Shaping a nanobody against a Methanocella transcriptional regulator

The target is a transcriptional regulator from the archaeon Methanocella, possibly just one domain of the protein.

Target sequence: MAEATVEELAGYVSGSVKRKQIVDVLNKNGSETFEALGKLTRTPRNMLEKVLKDMLEKGVIKKQNDAYALTENGVAVVNVLHSMR

The binder is a nanobody of 126 residues.

Starting design: QVQLQESGGGLVMTGGSLRLSCAVSGRTDGGFVVAWFRQAPGKEREFVSGMFWALGNTFSADSVKDRFTISRDKTKNTVYLQMNSLKPEDTAVYYCAAMLLGKLVRISRPEEYDYWGQGTQVTVSS

Co-folded model of the target and the binder:
Amino acid sequence: MAEATVEELAGYVSGSVKRKQIVDVLNKNGSETFEALGKLTRTPRNMLEKVLKDMLEKGVIKKQNDAYALTENGVAVVNVLHSMR
Amino acid sequence: QVQLQESGGGLVMTGGSLRLSCAVSGRTDGGFVVAWFRQAPGKEREFVSGMFWALGNTFSADSVKDRFTISRDKTKNTVYLQMNSLKPEDTAVYYCAAMLLGKLVRISRPEEYDYWGQGTQVTVSS
């Protein structure tokens, strides 16, 4: 089974406004609960559940207790997307 | 291509402090990690602390996270390792290393880093 590269994950995240919003919030705040993510990204519960499930499966985020945070690869993705010049 | 040059090593007494510097040149647009590794005589190179350059996210080995702080100065293209409360077991050659982001990240694995400095000796005496 091939694991997605940082480049592939960056494309995946950048292809969605909600995925970009979620990674940016998690990078800024460290971790957030489901409820907090819904408020911070203004995302309805049903949509947020689906988006977070997919992002967990891709390995961009992880769930610790009742909160979500970026994985090392998630941090790498957000750094690629926001590279300073 | 990325070039790395360490400085700031030396002899210090137990409980003392040192600041290591790593000058970075030849950066790429794709993002990168700069990390410090150390190697004591007869031991394998071990991860100390690392930083994602663009946004400044940091990671440190548990053994040093309360005593060592990694930081950067973007205007000088320099990464620093502030080492406080030094112990004799911190004695080692300290290496600065860089990894370009593209594949899966394993920040603590030295084999993932493509660019290395020449190393700077830190000696902590009793």

The site joins the target's N-terminal stretch, Glu3 to Glu7, with a helix running from Glu72 to Ser83 and the nearby Asn27. Residues are numbered sequentially along each chain, not by an antibody scheme. All structures and outcomes here are computed, and none is measured.

Every swap is in the binder. Each trial builds on, and is compared with, the best design so far, called the incumbent.

Trial 1. In CDR2, Phe52 rests on the target's Val75, Ala76 and Asn79, while Asn57 hydrogen-bonds to target Asn27 and Asn79 and lies against Val75. Is binding preserved in the Phe52Leu+Asn57Leu variant?

Prediction: No, it is greatly reduced, and no reliable pose emerges. Leucine offers neither the ring's broad face nor the amide's hydrogen bonds, and either loss could be responsible.

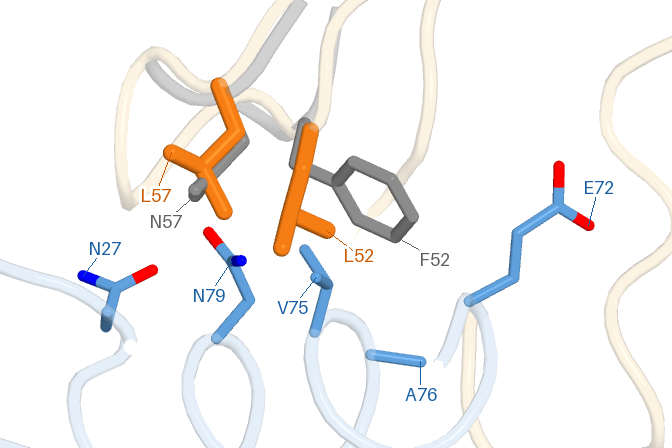
Phe52Leu+Asn57Leu is overlaid on the incumbent's pose near target Asn27, Val75, Ala76 and Asn79, with old side chains gray, new ones orange and target residues blue. Dashes in these pictures mark polar contacts in a single prediction; the text counts only contacts that most of the models share.

Trial 2. Gly31 in CDR1 grazes target Ser83. Val105 in CDR3 sits on target Ala76, and its backbone hydrogen-bonds to Asn73. Is Gly31Asp+Val105Asp a help, a hindrance or neither for binding?

Prediction: A major hindrance, leaving the binder's placement uncertain. A charge against the methyl group of Ala76 may be costly, though Asp31 could share the blame.

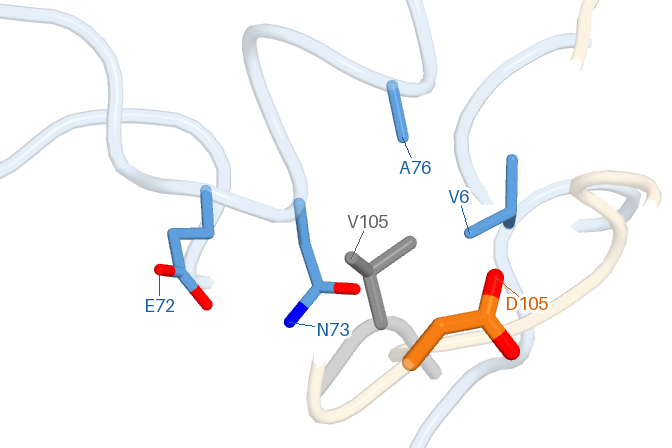
Val105Asp is overlaid on the incumbent's pose near target Asn73 and Ala76.

Trial 3. Val105, beside target Asn73 and Ala76, now changes alone. What does Val105Thr do to affinity?

Prediction: It reduces it sharply, and no dependable pose is found. Threonine has nearly valine's shape but trades a methyl for a hydroxyl, which suggests that this spot needs a nonpolar side chain.

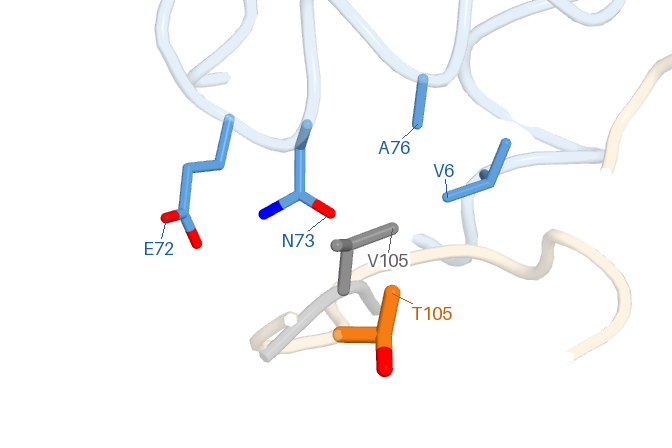
Val105Thr is overlaid on the incumbent's pose near target Asn73 and Ala76.

Trial 4. The backbone of Asp29 in CDR1 hydrogen-bonds to target Ser83, and Gly102 in CDR3 pairs backbone to backbone with target Val6 and Glu7. Is Asp29Ser+Gly102Gln expected to enhance or reduce affinity?

Prediction: It is expected to reduce it greatly, with no trustworthy pose. Glycine lets main chains approach closely, and a glutamine may obstruct that, although the effect of Ser29 cannot be separated.

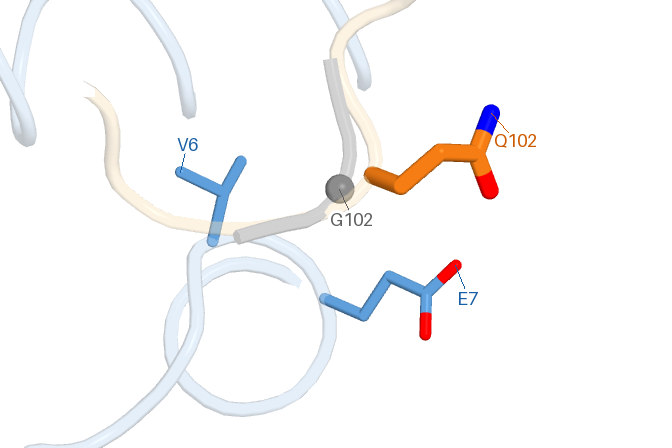
Gly102Gln is overlaid on the incumbent's pose near target Val6 and Glu7.

Trial 5. Gly30 in CDR1 brushes target Val80 and Ser83, while Leu104 in CDR3 lies across target Glu3, Ala4 and Asn73. Does binding survive Gly30Asp+Leu104Val?

Prediction: It survives and improves, so this variant becomes the incumbent. Asp30 only skims Ser83 and Val104 keeps just Glu3, but the binder's Arg106 gains a salt bridge to Glu3. The shorter valine may make room for that pairing, though neither swap is tested alone.

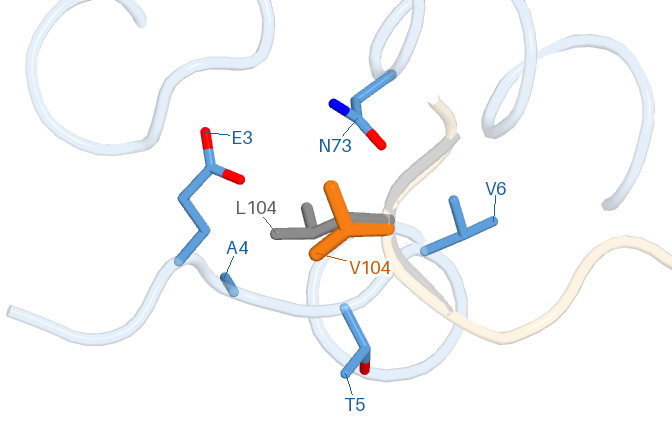
Leu104Val is shown with target Glu3, Ala4 and Asn73.

Trial 6. Leu101 in CDR3 nestles against target Ala76 and Val80. What is the verdict on Leu101Val for binding: help, hindrance or neither?

Prediction: A large hindrance. Val101 keeps Val80 but meets Val6 in place of Ala76, and the binder's Gly102 loses its backbone bonds to Val6 and Glu7. A shorter side chain that branches close to the backbone probably pulls the loop out of position.

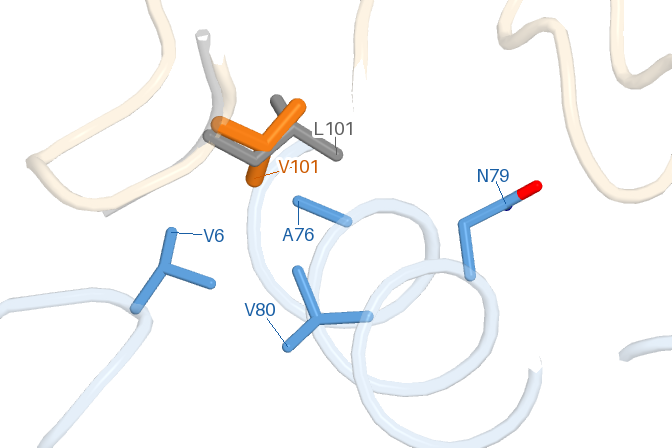
Leu101Val is shown with target Val6, Ala76 and Val80.

Trial 7. Gly31 lightly touches target Ser83, and Arg106 holds the salt bridge to target Glu3. What does Gly31Ile+Arg106Thr do to affinity?

Prediction: It lowers it steeply, and the pose is unresolved. Threonine cannot supply a positive charge for Glu3, a plausible cause, but the branched Ile31 may also contribute.

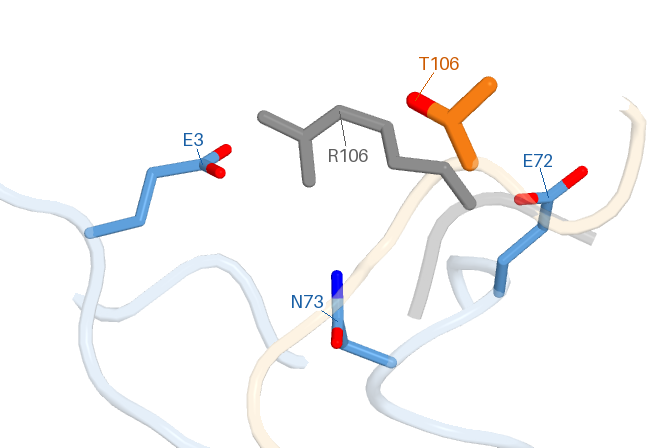
Arg106Thr is overlaid on the incumbent's pose near target Glu3, Glu72 and Asn73.

Trial 8. Phe59 in CDR2 leans on target Val75, and Val104 on target Glu3. Should Phe59Tyr+Val104Arg be affinity-enhancing or affinity-reducing?

Prediction: Strongly reducing, with no convincing placement. An arginine near a glutamate looks attractive, but it may crowd this corner or compete with the binder's Arg106. Tyrosine's added hydroxyl is another suspect.

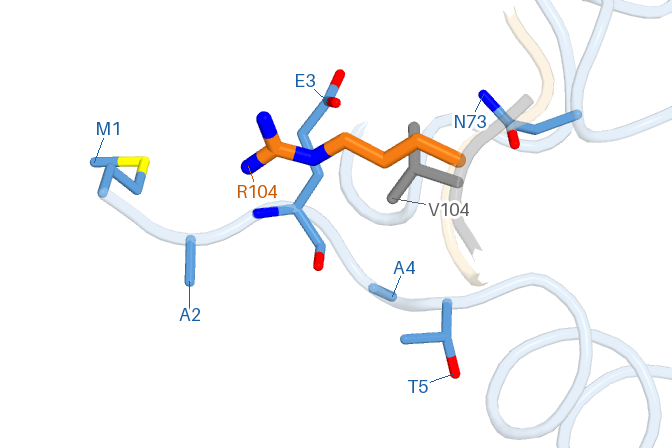
Val104Arg is overlaid on the incumbent's pose near target Glu3, Ala4 and Asn73.

Trial 9. Phe59 covers target Val75, and Arg106 pairs with target Glu3. Is binding preserved with Phe59Leu+Arg106Val?

Prediction: No, it is reduced. Both new side chains merely graze target Glu72, and the binder's Ile107 stops packing against that residue. Losing the ring's contact and losing the salt bridge could each matter.

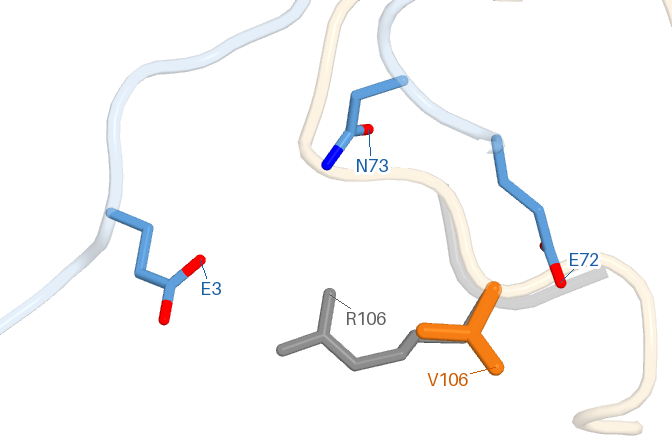
Arg106Val is shown with target Glu3, Glu72 and Asn73.

Trial 10. Phe52 spans target Val75, Ala76 and Asn79, while Val105 meets target Asn73 and Ala76. Would Phe52Asn+Val105Thr help binding, hinder it or do neither?

Prediction: It would hinder it severely, and no credible pose remains. Val105Thr alone was already very damaging in the starting design, so this says little about Asn52.

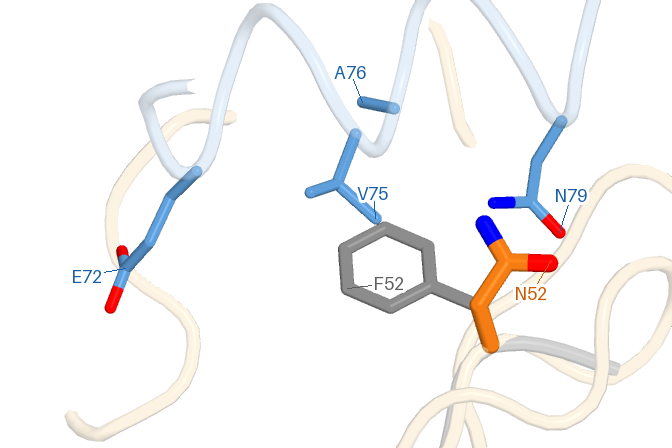
Phe52Asn is overlaid on the incumbent's pose near target Val75, Ala76 and Asn79.

Trial 11. Arg106, the partner of target Glu3, is the only residue changed here. How does Arg106Tyr affect affinity?

Prediction: It reduces it. Tyr106 makes only glancing contact with target Glu72, and the salt bridge is gone. This isolates arginine's value and suggests that bulk cannot stand in for its charge.

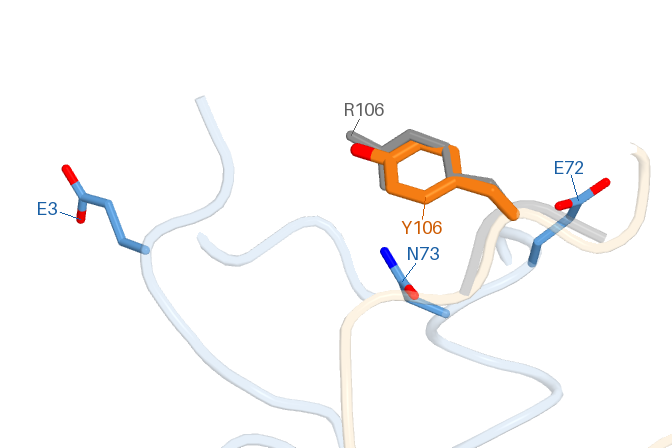
Arg106Tyr is shown with target Glu3, Glu72 and Asn73.

Trial 12. Lys103 in CDR3 skims target Thr5, Val6 and Asn73, and Arg106 reaches target Glu3. Is Lys103His+Arg106Asn expected to raise or lower affinity?

Prediction: It is expected to lower it greatly, with no settled pose. Giving up two positive charges beside an acidic patch probably hurts, but each swap's share is unknown.

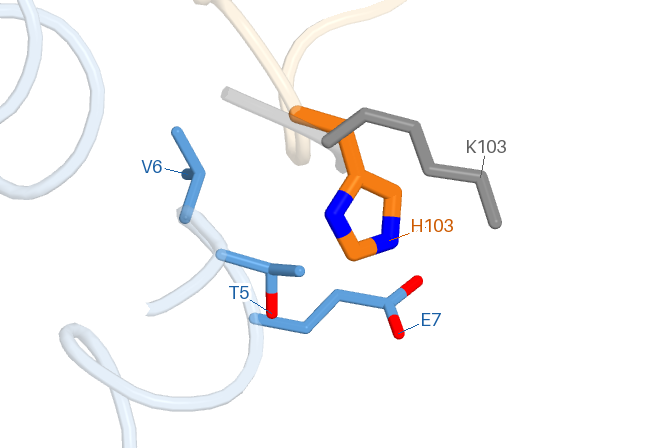
Lys103His is overlaid on the incumbent's pose near target Thr5, Val6 and Glu7.

Trial 13. Gly31 has only faint contact with target Ser83. Is binding maintained in the Gly31Arg variant?

Prediction: Maintained and improved, and the variant takes over as the incumbent. Arg31 packs against Ser83, although the binder's Val105 loses its packing on target Ala76. A long, flexible side chain seems to add contact at the helix end. Aspartate and isoleucine here came only with other swaps, so the comparison with them stays open.

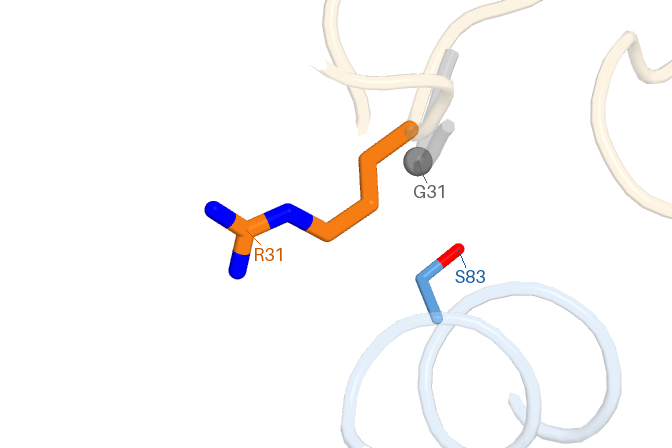
Gly31Arg is shown with target Ser83.

Trial 14. Val104 touches target Glu3, while Ile107 in CDR3 rests on target Glu72 and hydrogen-bonds to it through the backbone. Is Val104Asn+Ile107Tyr a help, a hindrance or neither for binding?

Prediction: A serious hindrance, with no reliable way of docking. A polar amide at 104 or a large ring at 107 might unsettle the loop, and the trial cannot tell which.

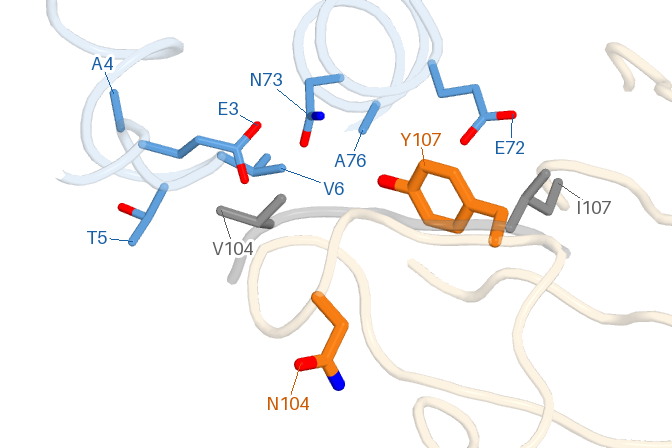
Val104Asn+Ile107Tyr is overlaid on the incumbent's pose near target Glu3, Glu72 and Asn73.

Trial 15. Phe59 lies against target Glu72 and Val75, and Val104 against target Glu3. What does Phe59Gly+Val104Leu do to affinity?

Prediction: It cuts it sharply. Gly59 has no lasting contact with the target. Leu104 spreads over Glu3, Ala4, Thr5 and Asn73, yet the Arg106 salt bridge and the Gly102 bond to Glu7 disappear. The bridge was also absent with the original Leu104, which supports the idea that leucine interferes with it, but removing the ring may account for much of the drop.

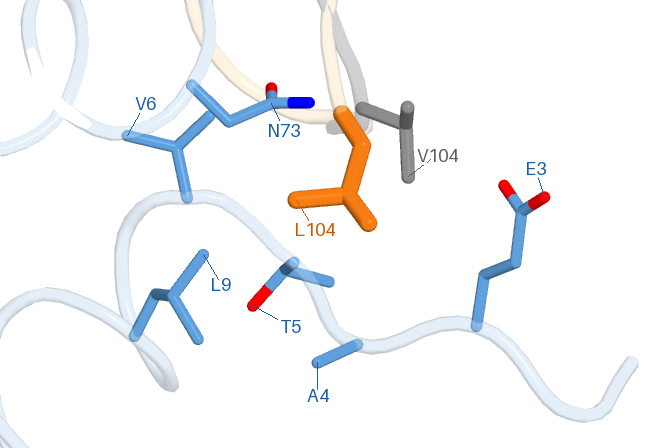
Val104Leu is shown with target Glu3, Ala4, Thr5 and Asn73.

Trial 16. Ile107 meets target Glu72 through both side-chain packing and a backbone hydrogen bond. Is Ile107Leu expected to enhance or reduce affinity?

Prediction: Neither, so the incumbent stays. Leu107 keeps both interactions, presumably because an aliphatic side chain of the same size serves equally well.

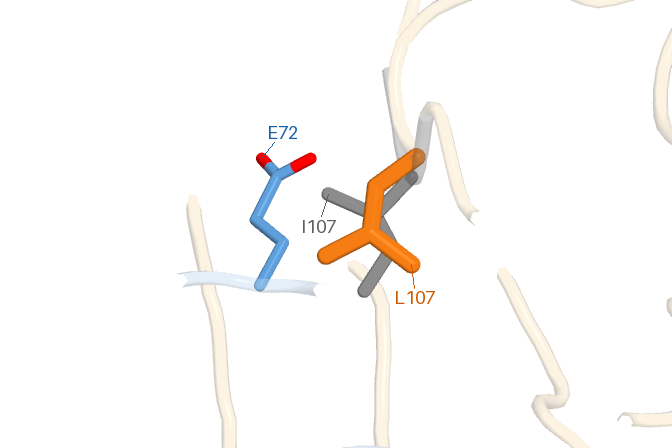
Ile107Leu is shown with target Glu72.

The best design overall is the one from trial 13, carrying Gly30Asp+Gly31Arg+Leu104Val. It is predicted to bind far better than the starting design, with a confidently modelled interface in which Asp30 hydrogen-bonds to target Ser83.

Final design: QVQLQESGGGLVMTGGSLRLSCAVSGRTDDRFVVAWFRQAPGKEREFVSGMFWALGNTFSADSVKDRFTISRDKTKNTVYLQMNSLKPEDTAVYYCAAMLLGKVVRISRPEEYDYWGQGTQVTVSS

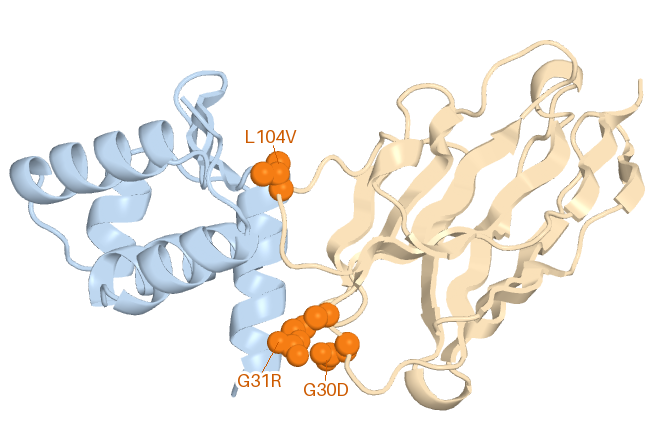
The whole final complex is shown with the target pale blue, the binder pale orange and the side chains that differ from the start as orange spheres.

What does this target want from a binder? Along its helix, the predictions favor nonpolar cover with well-placed polar groups. The binder's Phe52 and Phe59 flank target Val75, Leu55 rests on Val78, Asn79 and His82, and Asn57 hydrogen-bonds to Asn27 and Asn79. Every variant altering 52, 57 or 59 fares worse, though always with a second swap present. At target Ser83, the predictions favor a long arginine at binder position 31, with Asp30 alongside.

In CDR3, they favor leucine at 101 against target Val80, glycine at 102 for backbone pairing with Val6 and Glu7, a compact valine at 104, nonpolar valine at 105, and arginine at 106 for Glu3. Position 107 accepts isoleucine or leucine against Glu72. The clearest things to avoid, each supported by a lone swap, are shortening Leu101, making Val105 polar and giving up the charge of Arg106. More tentatively, avoid a side chain at 102 or extra bulk at 104, where added contact may cost the neighboring hydrogen bonds and salt bridge.